A nanobody against a YCII-related protein, edit by edit

The target, a YCII-related domain-containing protein from Rhodobacterales: MTQFLVIYKAAASAAPEAPEDQQAAMAAWGAWMEKVGTHLADPGNPIGKSWTVTASGAAPGGNALPIMGYTILEADSIEAACQLVEGNPMLSDPLAEIEVAPIVPIEM

The starting nanobody (VHH): EVQLVESGGGLVQPGRSLTLSCAASGFNITNAVFGWYRQAPGKQRELVAAIAVWQTTYADSVKGRFTISRDNAKNSIYLQMNSLRPEDTALYYCARQQIQIRGGVKKYWGQGTQVTVSS

Backbone model:
């Protein structure tokens, strides 16, 4: 199986929410991870506000749709990896995007 | 235009049942997430039940009595309320939820439907 980096992209985070809303949202994430099962190599983490570094310096942001978090999946193909992402809670946001890319090991 | 229209509220006696409906328009609900919320007079709005693609959750006060469901073909969300009690009296709202990576939830509200449980 190949590992795939799954990158969650969305607009900046919302205001604080009530505890029961957070619990329901975390349950939705947990249910998706259970459905993915053994294909979940690394459940990942949220990502804080990113910075862009170029030859001319560093600045916060710079991408149209910020990186919010990541997951690592194992699958037999890019198509299979994308099918595992179906129903992911981030897709409840119609403006969110989930980028899926194969991880290519360099030490063989 | 995205709209949520609740219906099915009314006056009922304790121990009876009601079914609330939430008709969504302007978007397909297949990947959408919804919650039913309620607000009693003088109290803060509280989550009653939520439904995602793979999960439902319930407030402790309604577990075993209320059931949330969805019908993607009818673009609608339902709340079946059984064994109603006077403390269930509230204005009930359907909300579309956008789940965020850190458990944040952005909400889009309907106008609400009144449920009154009294003798």
């Amino acid at each position: 199986m190949t590992q795939f980096l799954v990158i969650y992209k969305a607009a900046a985070s919302a205001a604080p929410e009530a505890p029961e809303d957070q619990q329901a949202a975390m349950a939705a994430w947990g249910a998706w991870m259970e459905k993915v099962g053994t294909h979940l190599a690394d459940p990942g983490n949220p990502i804080g506000k990113s910075w862009t570094v170029t030859a001319s310096g560093a600045a916060p942001g710079g991408n149209a749709l910020p990186i919010m978090g990541y997951t690592i999946l194992e699958a037999d193909s890019i198509e299979a990896a994308c099918q595992l992402v179906e129903g992911n809670p981030m897709l409840s946001d119609p403006l969110a995007e989930i980028e899926v890319a194969p991880i290519v090991p360099i030490e063989m | 235009e995205v709209q949520l229209v609740e219906s099915g509220g009314g006056l009922v006696q304790p121990g009876r049942s009601l079914t609330l409906s939430c008709a969504a328009s302007g978007f397909n609900i297949t990947n959408a997430v919804f919650g039913w919320y309620r607000q009693a007079p003088g109290k803060q709005r509280e989550l009653v039940a939520a439904i995602a693609v793979w999960q439902t959750t319930y407030a402790d006060s309604v577990k075993g009595r209320f059931t949330i469901s969805r019908d993607n073909a009818k673009n609608s969300i339902y709340l079946q309320m059984n064994s109603l009690r006077p403390e269930d009296t509230a204005l009930y709202y359907c909300a579309r939820q956008q789940i965020q990576i850190r458990g944040g939830v952005k909400k889009y509200w309907g106008q609400g439907t009144q449920v009154t449980v009294s003798s």

The site combined a helical face rich in alanine, running from target E20 to K35, with a second stretch around target G87 to P94. Beside them lay a largely hydrophobic patch formed by target Y8, W29, P46, M68, G69 and M90. The starting binder met this surface with all three CDR loops and part of its framework.

Residues are numbered sequentially along each chain, with no antibody numbering scheme. All structures and binding effects here were predicted from computer models, and none was measured. Each variant was built on the best design up to that point, called the parent sequence, and compared with it.

The first edit, Q98S, shortened a CDR3 glutamine that rested against target D93. The binder bearing Q98S was predicted to underperform the parent sequence by a wide margin. It could not be placed reliably on the target, so there were no new contacts to interpret. Serine may have been too short to support this part of the interface.

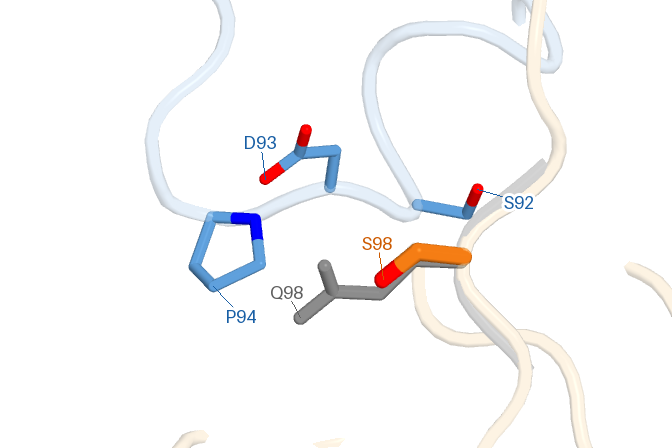
Binder edit Q98S beside target S92, D93 and P94, with the old side chain in gray, the new one in orange and target residues in blue. Dashes in these pictures mark polar contacts in a single prediction; only those that persist from model to model count as bonds in the text.

In CDR2, Q55S replaced a glutamine that lay across target A27, A28 and A31. Carrying Q55S, the binder was expected to be much stronger than the parent sequence, and the edit was carried forward. The serine only grazed those alanines. Their methyl groups offer no hydrogen bonds to an amide, so the gain may have come from withdrawing a long polar side chain from a nonpolar surface.

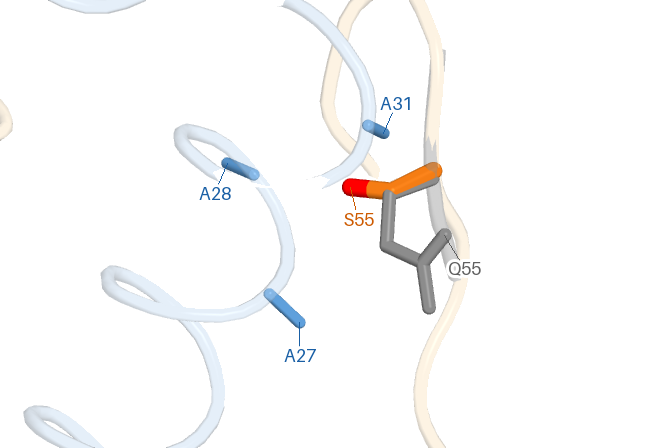
Binder edit Q55S with target A27, A28 and A31.

Q98K, I101W and G103R came together in CDR3. Binder Q98 had touched target S92, D93 and P94, I101 had occupied the hydrophobic patch, and G103 had skimmed target D21, Q22 and A25. The computed verdict on this trio was sharply reduced binding. K98 formed a salt bridge with target D93, while R103 made little contact. W101 reached target G44, N45 and Y70 but left M68 and M90. Tryptophan may have fitted the patch poorly, though its effect could not be separated from that of the added charges.

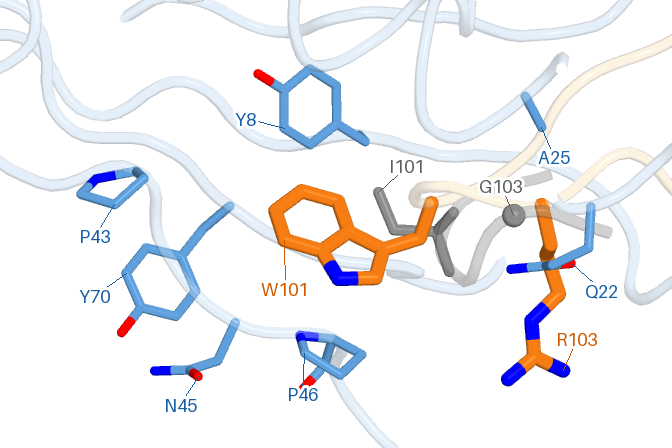
Binder edits I101W and G103R with target Y8, Q22, A25, P43, N45, P46 and Y70.

G103A added a methyl group to that same glycine, at the edge of target D21, Q22 and A25. In the G103A variant, modelled recognition of the target was about equal to that of the parent sequence, which was kept. The alanine settled against target A25 and M26, suggesting room for a methyl group but little benefit from it.

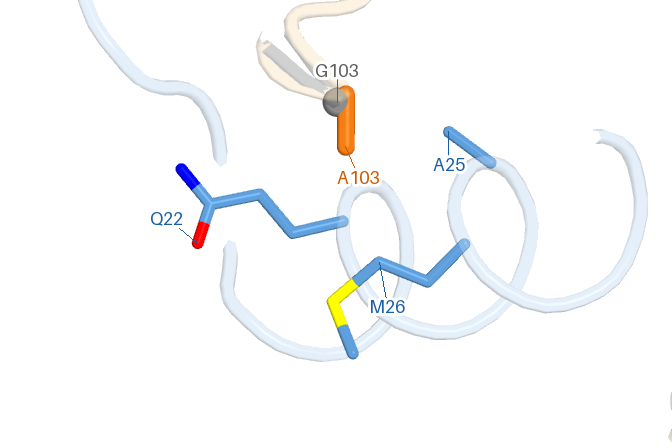
Binder edit G103A near target Q22, A25 and M26.

I101V trimmed the CDR3 isoleucine that sat among target Y8, W29, P46, M68, G69 and M90. For this binder, I101V was predicted to be roughly neutral, and isoleucine stayed. Valine lost touch with target W29 and G69 but held the rest, apparently preserving enough of the hydrophobic contact.

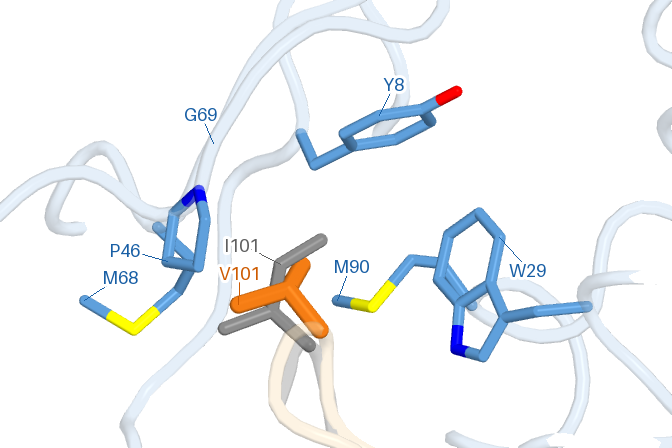
Binder edit I101V among target Y8, W29, P46, M68, G69 and M90.

N31D, W54K and R96H changed one residue in each CDR. Binder N31 had leaned on target L91, and R96 on target P94. W54 had lain against target A31, W32, K35 and G87, with a hydrogen bond to the E86 backbone. The binder bearing these edits fell far below the parent sequence in the predictions, and no dependable bound arrangement emerged. One possible cause was charge repulsion, since lysine replaced an aromatic ring right beside target K35.

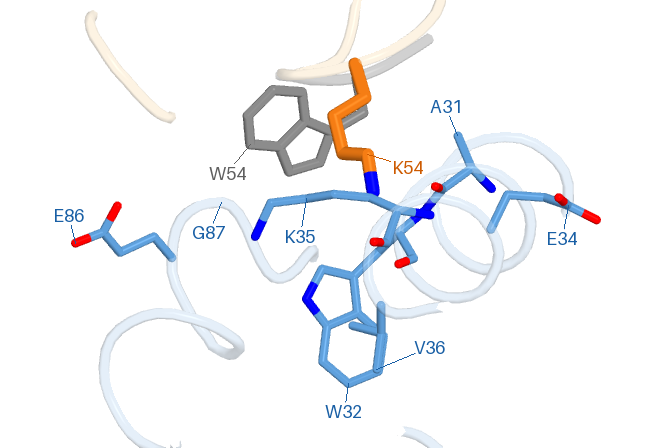
Binder edit W54K, with the variant laid onto the earlier design's pose, near target A31, W32, K35, E86 and G87.

Another variant combined N31F, W54Y and Q100G. Binder N31 had touched target L91, W54 had spanned target W32, K35 and G87, and Q100 in CDR3 had only brushed target S13, E17, W29 and M90. Carrying these edits, the binder was expected to be stronger, and it became the parent sequence. F31 covered target E86 and G87 as well as L91, and Y54 kept the tryptophan's contacts, including the hydrogen bond. The G100 backbone gained a hydrogen bond to target W29. Broader packing and a closer approach by the loop could both have contributed.

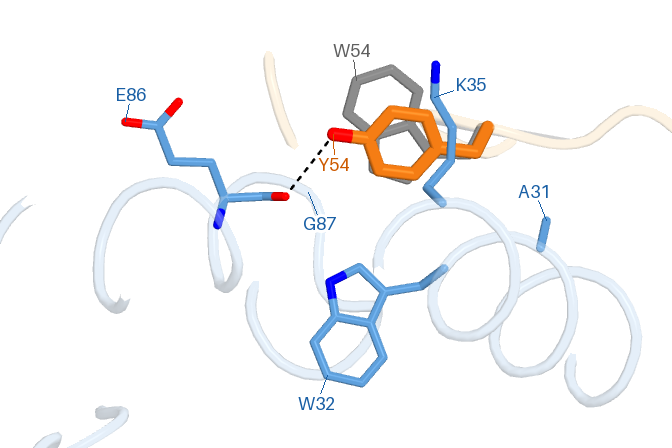
Binder edit W54Y with target A31, W32, K35, E86 and G87.

Q97L, Q98L, I99L and I101F reworked CDR3. Binder Q97 had made faint contact with target D21 and S92, and Q98 had rested on target D93 and P94. I99 had met target A25, P89 and S92, while I101 sat in the hydrophobic patch. The computed verdict was improved binding, and all four edits entered the parent sequence. L97 remained peripheral, and L98 and L99 kept their predecessors' partners. F101 gave up target M90 but reached N45 and Y70. Next door, binder R102 moved from target P46 onto W29 and hydrogen-bonded to the P43 and G44 backbones. The loop as a whole probably fitted better, but no single edit could be credited.

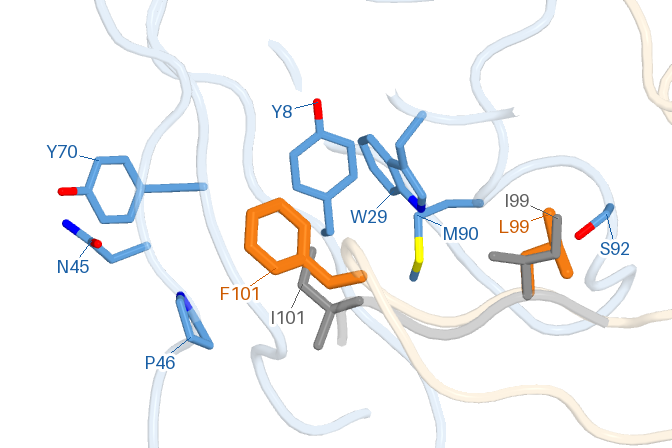
Binder edits I101F and I99L with target Y8, W29, N45, P46, Y70, M90 and S92.

F31L and A32R in CDR1 were joined by L98W. Binder F31 had covered target E86, G87 and L91, A32 had just reached target S92, and L98 had lain on target D93 and P94. In this variant, predicted recognition was far poorer than in the parent sequence. L31 made only glancing contact, R32 hydrogen-bonded to the target L91 backbone, and W98 found no additional partners. The new bond may have been outweighed by the lost packing at position 31.

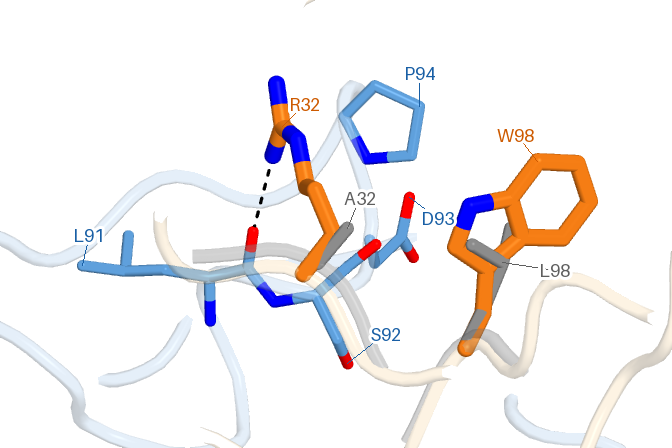
Binder edits L98W and A32R beside target L91, S92, D93 and P94.

S55A, G104A and V105L each added a carbon. Binder S55 had hovered by the target's alanines, while in CDR3 the G104 backbone had hydrogen-bonded to target E17 and V105 had touched target D21. For this binder, the combination was predicted to hinder binding. A55 stayed loosely placed, A104 shifted to target D21 and Q22, and L105 turned to target S13. Glycine allows backbone shapes that alanine resists, which might explain the rearrangement.

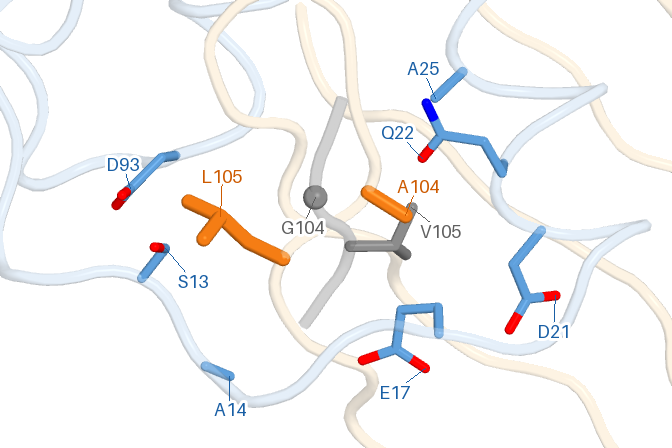
Binder edits V105L and G104A near target S13, E17, D21 and Q22.

T57F, R102G and K107N followed. Binder T57 in CDR2 had grazed target A24 and A27. R102 had lain along target W29 and M33 while bonding to the P43 and G44 backbones, and K107 in CDR3 had formed a salt bridge with target D21. The binder bearing these edits was computed to trail the parent sequence badly. F57 gained contact with target E20, Q23 and A24, but the arginine's hydrogen bonds and the lysine's salt bridge disappeared. Those polar anchors were plausibly worth more than the added packing.

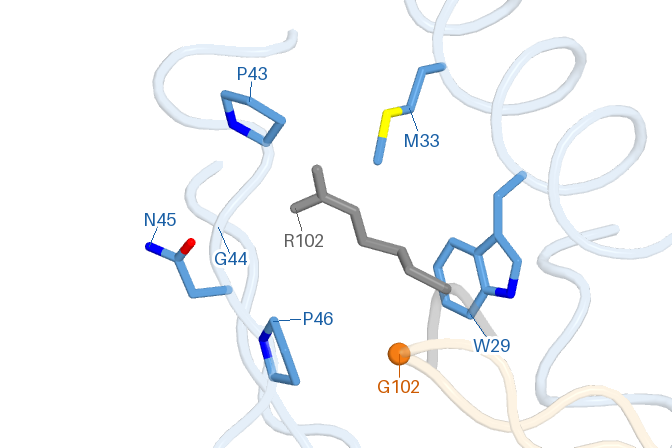
Binder edit R102G with target W29, M33 and P43 through P46.

V33Q, L99H and R102Y formed the next set. Binder V33 in CDR1 had touched target S92, L99 had nestled against target A25 and P89, and R102 had linked target W29 and M33 to P43 and G44. Carrying these edits, the binder was expected to be much weaker than the parent sequence. Q33 and H99 kept the same partners, although with more polar side chains. Y102 retained the packing but lost the hydrogen bonds, perhaps because tyrosine cannot match arginine's array of donors for backbone carbonyls.

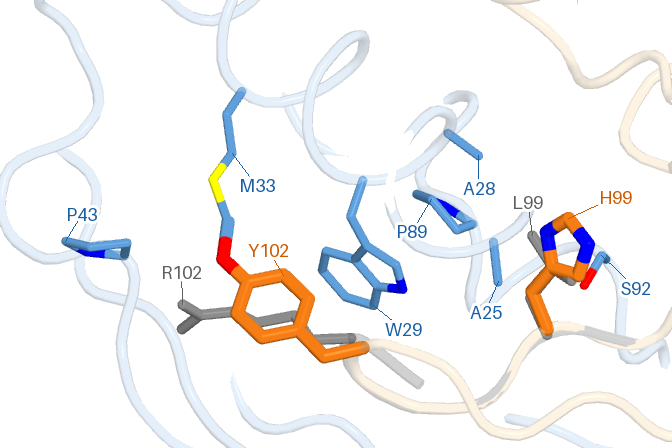
Binder edits L99H and R102Y with target A25, W29, M33, P43, P89 and S92.

S55I put a branched hydrocarbon where serine had scarcely reached target A27, A28 and A31. The modelled verdict on S55I was essentially unchanged binding, so serine stayed. Isoleucine made firmer contact with target A27 and A31. Because this larger residue was tolerated, the original glutamine's drawback was probably its polarity or shape more than its bulk.

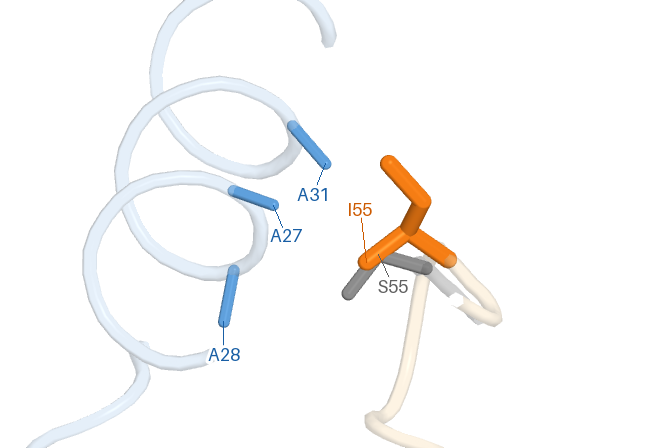
Binder edit S55I beside target A27, A28 and A31.

F31V, V53Q, R96N and R102Y involved all three loops. Binder F31 and the CDR2 residue V53 had both met target G87, R96 had rested on target P94, and R102 had held the target P43 and G44 backbones. In this variant, predicted recognition was much poorer than in the parent sequence. The binder shifted on the target, bringing V31 to target A27 and Q53 to target E34, with N96 near target M26 and Y102 on target W29. Changing so many contact points at once may have left too little to hold the earlier orientation.

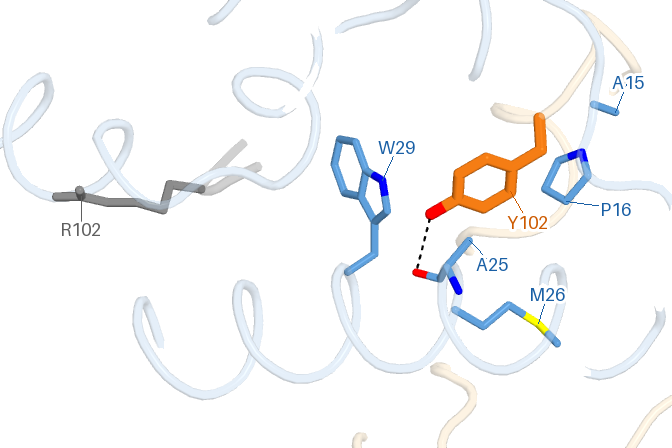
Binder edit R102Y, with the old binder laid onto the new pose, near target A15, P16, A25, M26 and W29.

Next came V53K, L99F, R102N and G104D. Binder V53 had touched target G87 and L99 had met target A25 and P89, while R102 had hydrogen-bonded to target P43 and G44, and G104 to target E17. For this binder, the set was computed to hinder binding. K53 stayed on target G87, F99 spread onto target A24 and A28, and D104 bonded to target S13. N102 had no consistent partner, suggesting that asparagine was too short to stand in for arginine.

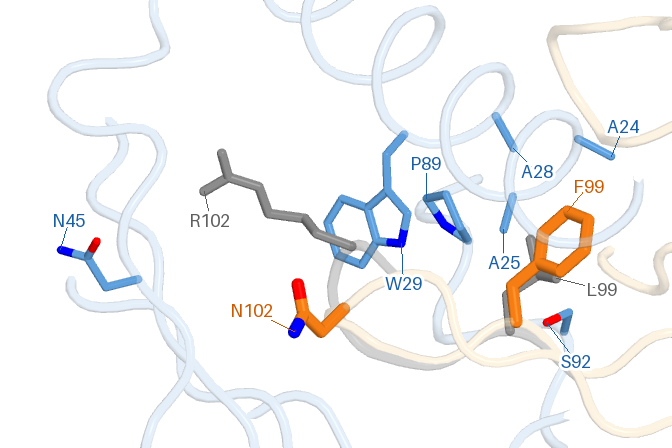
Binder edits L99F and R102N with target A24, A25, A28, W29, N45, P89 and S92.

F31T, V33S, V53H and S55F altered CDR1 and CDR2. Binder F31 had covered target E86, G87 and L91, V33 and V53 had touched target S92 and G87 respectively, and S55 had skirted the alanines. The binder bearing these edits was predicted to do far worse than the parent sequence. H53 kept target G87 and F55 lay across the alanines, but T31 and S33 were left with marginal contacts. Shrinking the CDR1 side chains likely loosened that side of the interface.

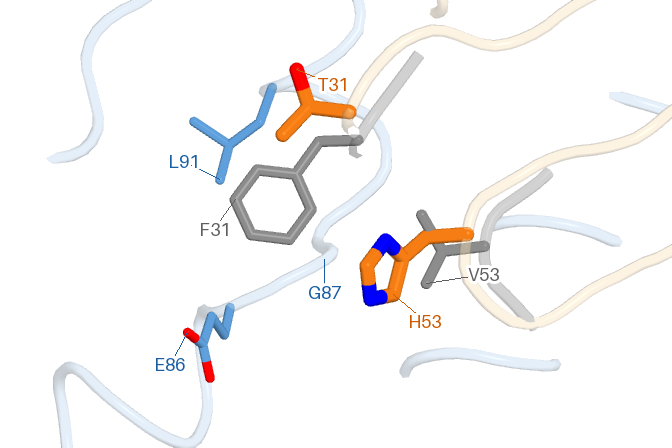
Binder edits F31T and V53H near target E86, G87 and L91.

V33L, S55G, R102K and G104Y were also tried together. Binder V33 had rested on target S92, S55 had brushed the alanines, R102 had engaged target W29, M33, P43 and G44, and G104 had bonded to target E17. Carrying these edits, the binder was expected to be far weaker than the parent sequence. L33 held its contact, G55 had no lasting one, and Y104 traded its hydrogen bond for packing against target A14, A15 and P16. K102 only skimmed the arginine's partners, hinting that positive charge alone was not enough there.

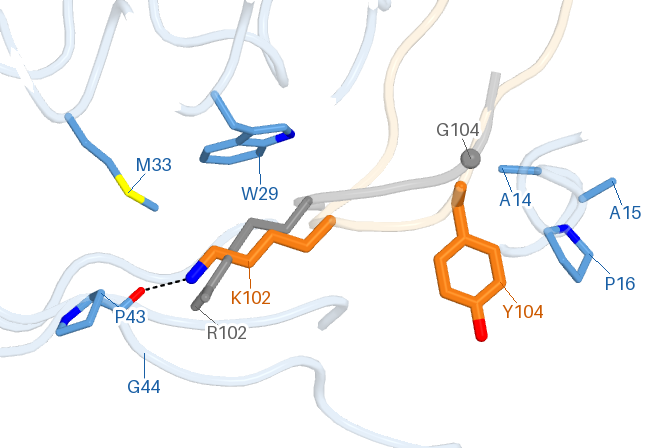
Binder edits R102K and G104Y with target A14, A15, P16, W29, M33, P43 and G44.

The best design overall carried N31F, W54Y, Q55S, Q97L, Q98L, I99L, Q100G and I101F. It was predicted to bind far better than the starting nanobody, and its interface was modelled with confidence.

Its sequence: EVQLVESGGGLVQPGRSLTLSCAASGFNITFAVFGWYRQAPGKQRELVAAIAVYSTTYADSVKGRFTISRDNAKNSIYLQMNSLRPEDTALYYCARLLLGFRGGVKKYWGQGTQVTVSS

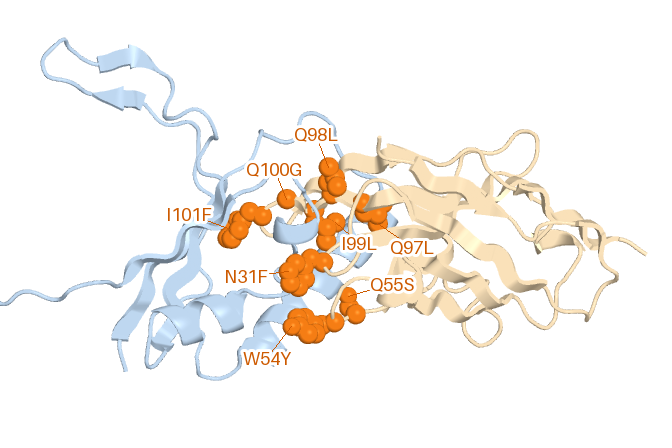
The whole final complex, with the target in pale blue, the binder in pale orange and side chains that differ from the start as orange spheres.

Against this target, the predictions favored a CDR3 that paired hydrophobic packing with polar anchors. Binder F101 occupied the patch around target Y8, W29 and P46, with L99 against target A25 and P89 and L98 against target D93 and P94. Glycines at binder positions 100 and 104 made backbone hydrogen bonds, R102 reached the target P43 and G44 backbones, and K107 paired with target D21. Every variant that replaced R102 ranked lower, although each also carried other edits.

In the other loops, the predictions favored aromatic rings at binder positions 31 and 54, on either side of target G87, with valines at 33 and 53. Position 55 did about equally well with serine or isoleucine. The clearest things to avoid, each isolated by a single edit, were glutamine at binder position 55 and serine at 98. The combined variants argued more tentatively against shrinking F31, putting lysine at 54 or tryptophan at 101, and giving up the CDR3 hydrogen bonds and salt bridge for extra packing elsewhere.